Tuning a minibinder against a Zymoseptoria tritici protein

The target is a scytalone dehydratase-like domain-containing protein from Zymoseptoria tritici, and the starting design is a 63-residue helical minibinder.

Target sequence: MIPRYEDMLEMQALSFDWARSYDTKDWGLLASTLTSELQIDFSEVTGSKWEAMSRDEFIAMISDRTLLGNELISTHHLLGASKYEMRSETSAIGLHQIRAAHQRYTDLDDNTVVAKGHGHGLIQHQYLKTLKGWRISGIRPTVYWNEHDFDRIFVRSAANHD

Starting design: SSSEAEAAYKSAYRSMDRRADRFEEELEKNGASEDLLEEAHEFFNAMFQALFKIRNLIREAEQ

Folding the sequences together gives this model.
Amino acid sequence: MIPRYEDMLEMQALSFDWARSYDTKDWGLLASTLTSELQIDFSEVTGSKWEAMSRDEFIAMISDRTLLGNELISTHHLLGASKYEMRSETSAIGLHQIRAAHQRYTDLDDNTVVAKGHGHGLIQHQYLKTLKGWRISGIRPTVYWNEHDFDRIFVRSAANHD
Amino acid sequence: SSSEAEAAYKSAYRSMDRRADRFEEELEKNGASEDLLEEAHEFFNAMFQALFKIRNLIREAEQ
Repeated sequence: MIPRYEDMLEMQALSFDWARSYDTKDWGLLASTLTSELQIDFSEVTGSKWEAMSRDEFIAMISDRTLLGNELISTHHLLGASKYEMRSETSAIGLHQIRAAHQRYTDLDDNTVVAKGHGHGLIQHQYLKTLKGWRISGIRPTVYWNEHDFDRIFVRSAANHD
Repeated sequence: SSSEAEAAYKSAYRSMDRRADRFEEELEKNGASEDLLEEAHEFFNAMFQALFKIRNLIREAEQ
């Protein structure tokens, strides 16, 4: 069953802000898109899965200095076409085409790229309608393939040692 | 001004990132427990979350 148009627009805006929060490292914006507890299925990305992870724990994981909390790593999570499906009056799923570009730089003032790694696939968002409106309640990426040197994006370099 | 505030942010980020790495390395070298290392890691993650908020405010003000 397809969501009402107004609900689908709200879900689309949530997923847009979710992606933008990653790319701008705006963890307050990320928090505003999420329910207090989430289902996280990163099995295709990291092999990990959580049936119930708190919003604070999820943000701490994403914003870690070994992941997106690193100024030397730039990303662009481009969302494409989407399909939405109601699961109940207060729950829905959105399945989005996604391309996640990643670049790692040598230094903050140097535009020299050390590594490029781009993921291609789908991102599933689960949505719940709360008293304050819709929020993302679950995240599951599906990986079709990774381009270039994805495994070098999140590796800390020896140049950070004194 | 935009370039001065951005440069100040980048200088602060670089210094704090290096100090966080150094501090965690020294704790490990001195046999810190896993619980102590985790607390130190969480402290720096929270600090960098706040720093990114400041970065975003600087960049927003320059638009």

The design meets the target with two helices. On the first, Y9 and Y13 lie against target E71, K10 and R14 pair with target aspartates flanking L108, and D17 and D21 pair with target R65 and R156. The second runs from H41, beside target D64, to R55, N56 and R59, near target T24 and E71. Every structure and outcome here is a computed prediction, with nothing measured in a laboratory. All substitutions are in the binder.

Does H41T make for a worse binder than the starting design? No, predicted binding is about the same. Histidine donates or accepts a hydrogen bond at target D64, which the shorter threonine only grazes. That bond appears dispensable, and the starting design stays.

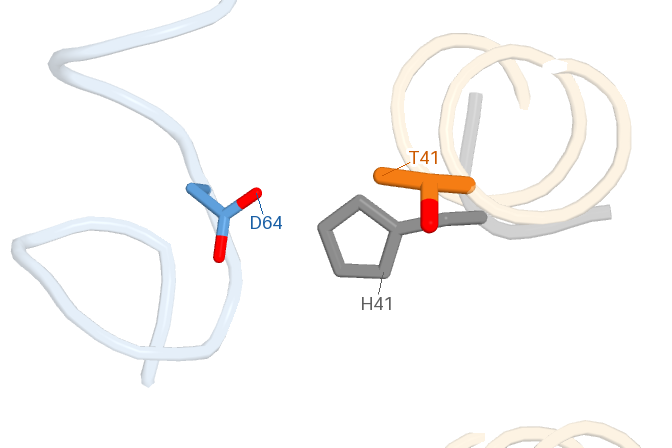
H41T beside target D64, with the old side chain gray, the new one orange and target residues blue. Only one of the repeated predictions is pictured each time, with dashes for its possible hydrogen bonds; some don't hold up in repeat predictions, and the text doesn't count them.

What do Y13F, R14E, D17V and R18A together do to the complex? They greatly weaken it in the prediction, which finds no reliable placement for the binder. Originally Y13 hydrogen-bonds to the backbone of target E71, R14 pairs with target D107 and D109, D17 pairs with target R65, and R18 is peripheral. Putting glutamate by the aspartates could cause repulsion, but this trial cannot single it out.

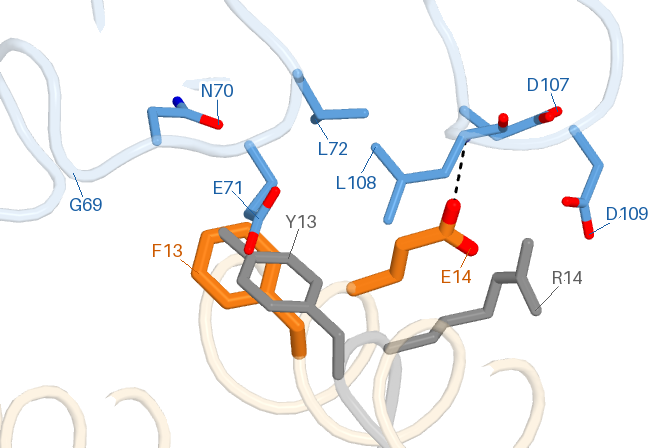
Y13F and R14E with target E71, D107, L108 and D109.

What is the verdict on D17W, A20F, D21Y and R22Y? They are predicted to be highly detrimental, again leaving the binding position uncertain. Binder D17 and D21 lose the charges that pair with target R65 and R156, while A20 and R22 had little contact to lose. Four new aromatic side chains may crowd this stretch.

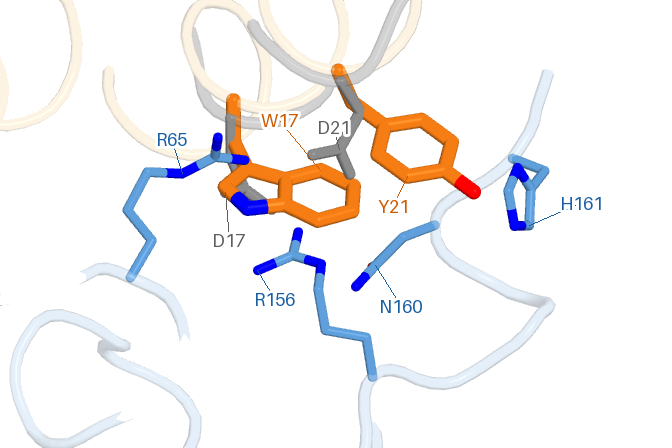
D17W and D21Y, laid onto the earlier design's pose, with target R65 and R156.

Is binding worse after N45H? No, it is modelled as about the same. Asparagine only brushes target A60 and D64, whereas the histidine ring rests against target A60 and S63. The added contact brings no clear benefit, so N45 remains.

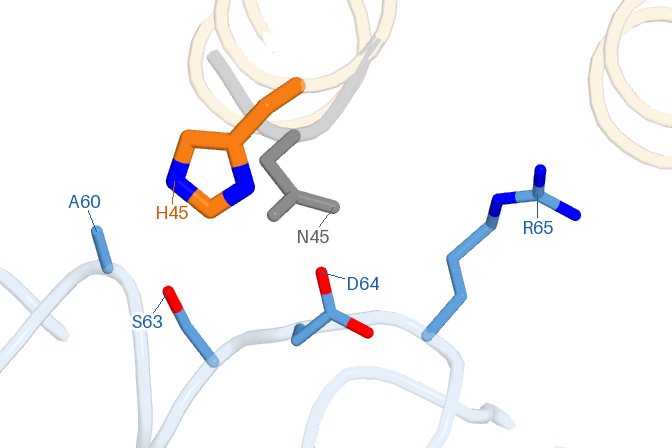
N45H with target A60, S63, D64 and R65.

How does Q49R affect the strength of the complex? It is predicted to strengthen it. Like glutamine, arginine lies against target W27 and hydrogen-bonds to target S63, but it also fits more closely against that serine. Binder N45 gains a hydrogen bond to the backbone of target R65. A long, positive side chain may suit the tryptophan's electron-rich ring, and this variant becomes the best design so far.

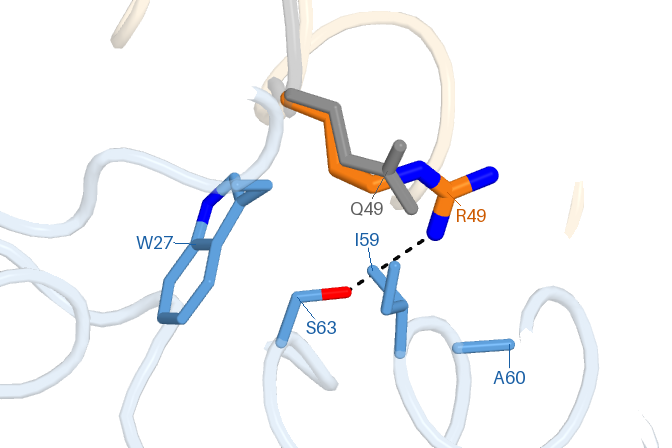
Q49R with target W27, I59, A60 and S63.

What is the verdict on Y13F, E25W, F44Y and F52M? The computed effect is highly detrimental. Binder F13 still touches target E71 and L108 but lacks the hydroxyl that bonded to the E71 backbone. Binder M52 keeps target K25 and G69 but loses E71, and the new side chains at 25 and 44 find no lasting partner. Binder R49 and N56 also lose their bonds to target S63 and T24, so the cost may be shared.

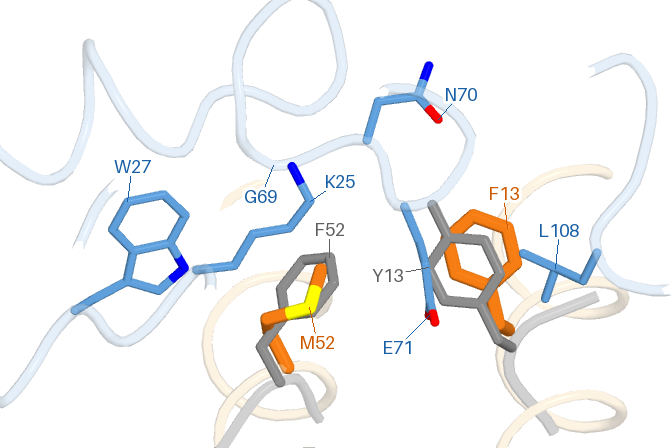
F52M and Y13F with target K25, G69, E71 and L108.

Does R55N bind worse than the best design so far? Yes, much worse, according to the prediction. Arginine hydrogen-bonds to the backbone of target T24, lies along K25 and forms a salt bridge with E71. Asparagine only just reaches E71, and binder R49 and N56 lose hydrogen bonds too. Arginine's length and charge probably let it tie these separate target segments together.

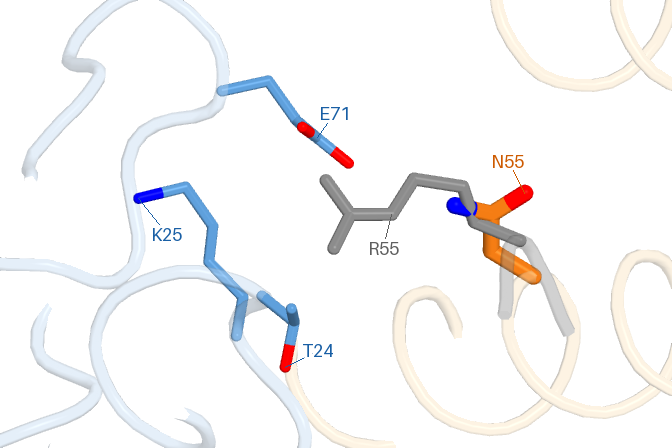
R55N with target T24, K25 and E71.

What does E60R do to the strength of the complex? Nothing notable is predicted. The glutamate has no regular partner, while arginine forms a salt bridge with target D26. A charge pair at the rim may earn little in competition with water, and the substitution is not kept.

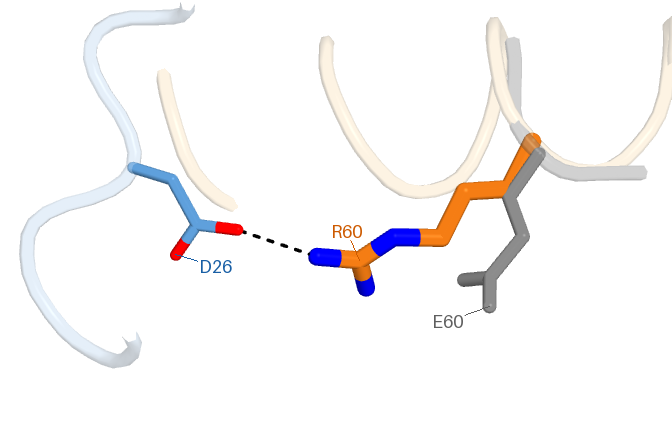
E60R beside target D26.

How do R14T, K29H, F48E and R55Y fare? They are predicted to be highly detrimental, and the binder shifts position. Binder T14 touches target D107 and bonds to the L108 backbone but cannot make arginine's salt bridges. Binder Y55 loses the hold on target T24, K25 and E71, E48 stays against target R65, and position 29 remains out of contact. Losing both arginines is a plausible cause, though not an isolated one.

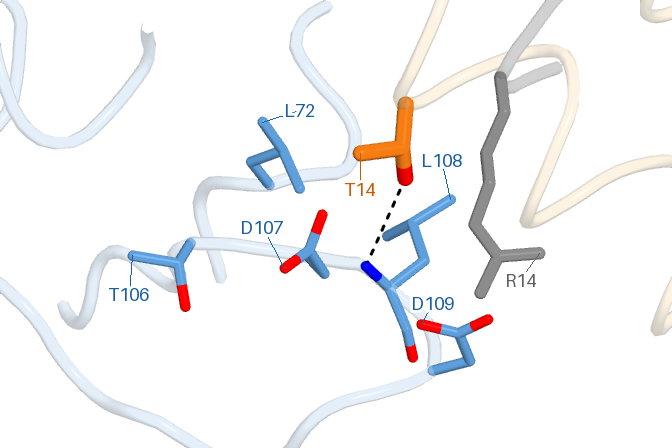
R14T with target T106, D107, L108 and D109.

Is the binder worse after D17T? No, its expected binding is about the same. Aspartate makes a salt bridge and a backbone hydrogen bond with target R65, which threonine scarcely reaches. These interactions seem to add little overall, and D17 stays for now.

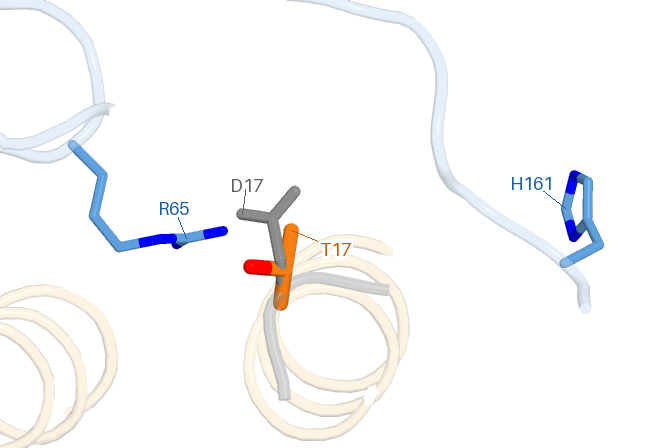
D17T with target R65 and H161.

What do K10Q, D17Y, R18Q and F52S do to the complex? They weaken it sharply in the prediction, with no dependable binding arrangement. The substitutions remove K10's charge beside target D109, D17's charge beside target R65, and F52's ring against target K25, G69 and E71; R18 had only a glancing contact. Their separate effects cannot be told apart.

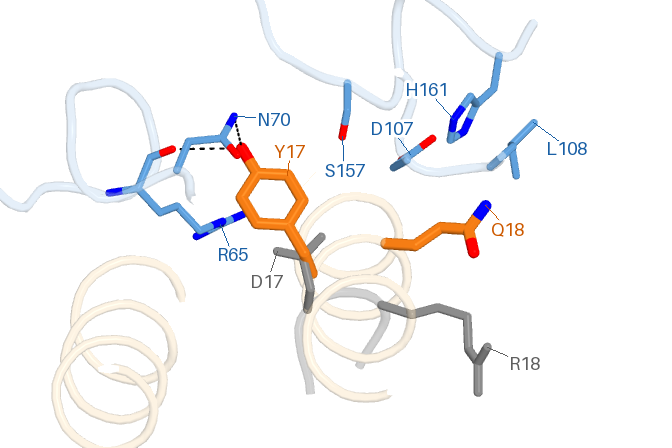
D17Y and R18Q with target R65, N70, D107 and L108.

What is the verdict on Y9K? It is predicted to be detrimental. Tyrosine hydrogen-bonds to target E71, but lysine makes no lasting contact despite its complementary charge. The binder shifts, K10 leaves target L108 and D109, and Y13 loses its bond to the E71 backbone. The ring may help seat this end of the helix.

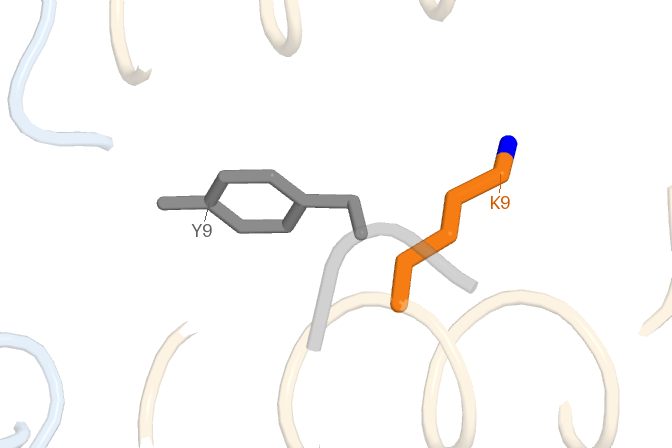
Y9K, with the old binder laid onto the new pose and no target residue close enough to draw.

Is binding worse with R18I, A20V, F44W and N56T? Yes, it is modelled as worse. Binder V20 now leans on target R65, while I18 and W44 lose their predecessors' faint contacts. Binder T56 touches target D26 in place of asparagine's hydrogen bond to the T24 backbone. That lost bond may matter, but it is not tested alone.

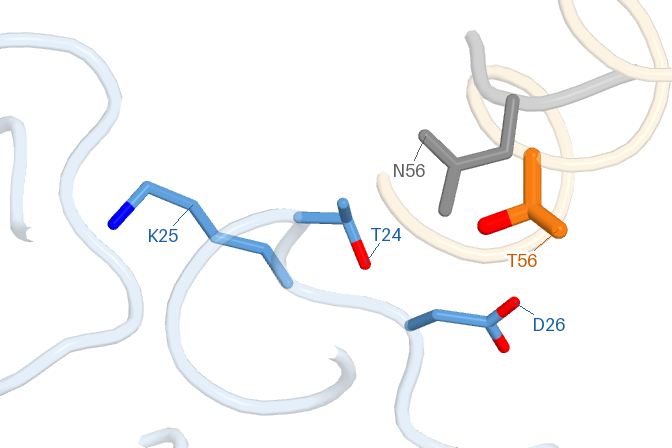
N56T with target T24, K25 and D26.

What does D17W alone do to the strength of the complex? It weakens it in the prediction. Tryptophan presses against target R65 and N70, replacing aspartate's polar bonds to R65. Since threonine gives up those bonds without a clear cost, bulk is the likelier problem.

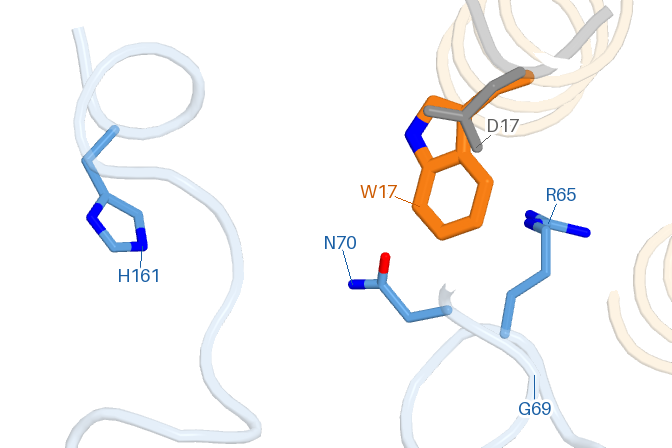
D17W with target R65, G69, N70 and H161.

What is the verdict on R22K? The prediction is neutral. Neither side chain holds on to the target, and the charge is conserved, so the interface has little reason to change. R22 remains.

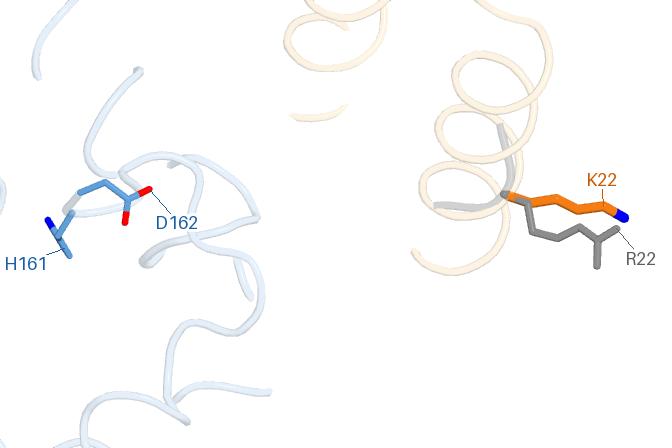
R22K with target H161 and D162.

Does F48D bind worse than the best design so far? Yes, predicted binding is worse. Both side chains sit against target R65, but aspartate gains no salt bridge, and binder Y9 loses its hydrogen bond to target E71. A broad aromatic face probably suits this arginine better than a small acid that is costly to strip of water.

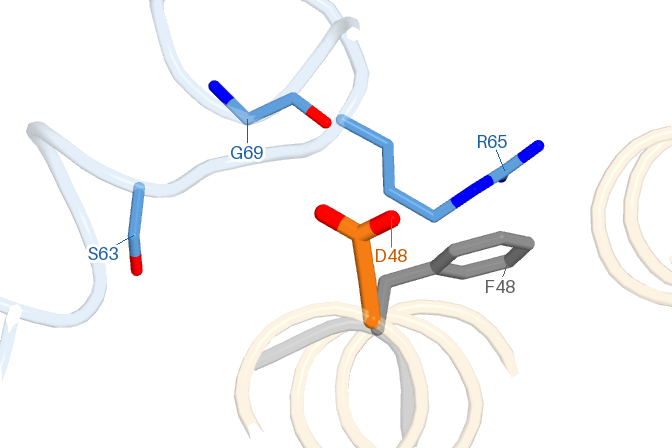
F48D with target S63, R65 and G69.

What do D17T, E28K, M47E and F52A do to the complex? They are predicted to strengthen it. Binder T17 lets go of target R65, and positions 28 and 47 stay out of contact. Binder A52 only skims the patch around target K25 and E71 that phenylalanine covered, while R55 gains a hydrogen bond to the K25 backbone. The smaller side chain may let the helix settle, but the contacts do not clearly explain the gain or assign the credit. All four substitutions enter the best design so far.

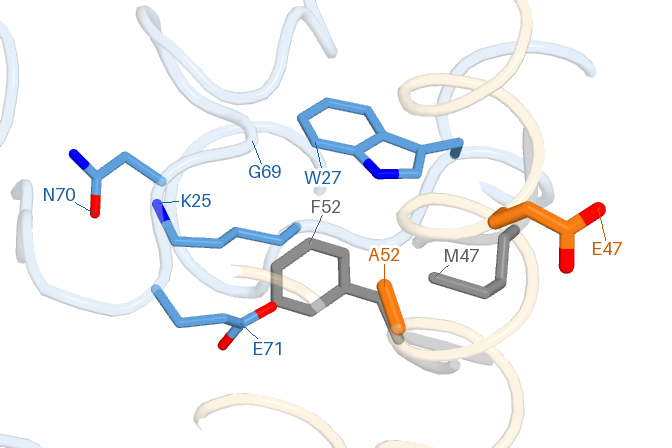
F52A and M47E with target K25, W27, G69 and E71.

What is the verdict on Y9W? It is predicted to be beneficial. Tryptophan gives up tyrosine's hydrogen bond to target E71 but lies across both E71 and L108. Binder R14 regains contact with that leucine, although R55 loses its bond to the target K25 backbone. Together with the lysine result, this suggests that ring surface matters more here than polar bonding. W9 is carried forward.

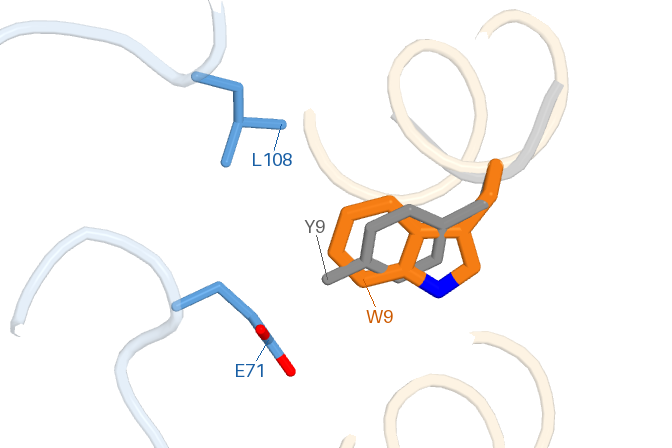
Y9W with target E71 and L108.

Is the binder worse after L37Q? No, predicted binding is about the same. Neither leucine nor glutamine engages the target consistently, and L37 stays.

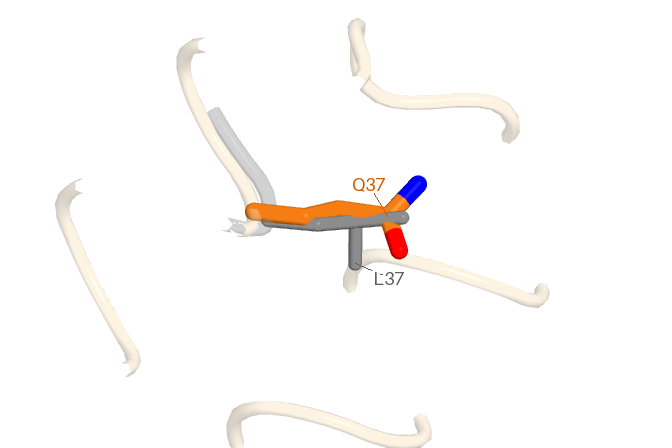
L37Q, with no target residue close enough to draw.

The best design overall carries Y9W, D17T, E28K, M47E, Q49R and F52A. It is predicted to bind far better than the start, with a confidently modelled interface.

Final design: SSSEAEAAWKSAYRSMTRRADRFEEELKKNGASEDLLEEAHEFFNAEFRALAKIRNLIREAEQ

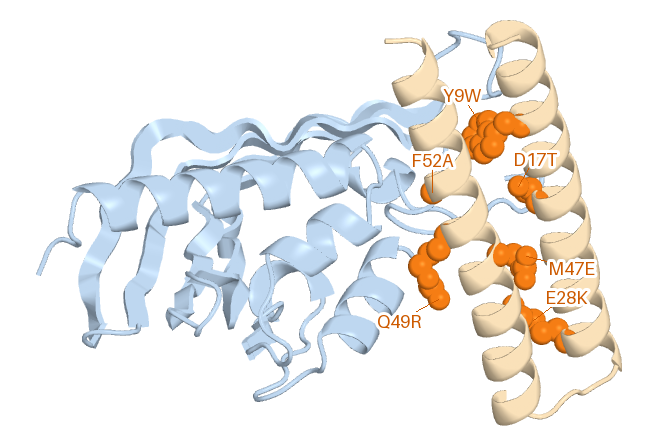
The final complex, with the target pale blue, the binder pale orange and side chains that differ from the start as orange spheres.

What does this target want from a binder? The predictions favor a large aromatic at binder position 9 across target E71 and L108, phenylalanine at 48 against target R65, arginine at 49 by target W27 and S63, and arginine at 55 linking target T24 to E71. Each is supported by a single substitution.

They also favor, less directly, keeping binder K10 and R14 by the target's D107 to D109 loop, Y13 and N56 bonded to the backbones of target E71 and T24 respectively, and D21 paired with target R65. These change only within groups that fare worse. Binder positions 17 and 52 can be small.

The predictions argue against lysine at binder position 9, a bulky ring at 17, aspartate at 48 and a short side chain at 55. Extra contact at 45 or a salt bridge at 60 brings no clear predicted gain.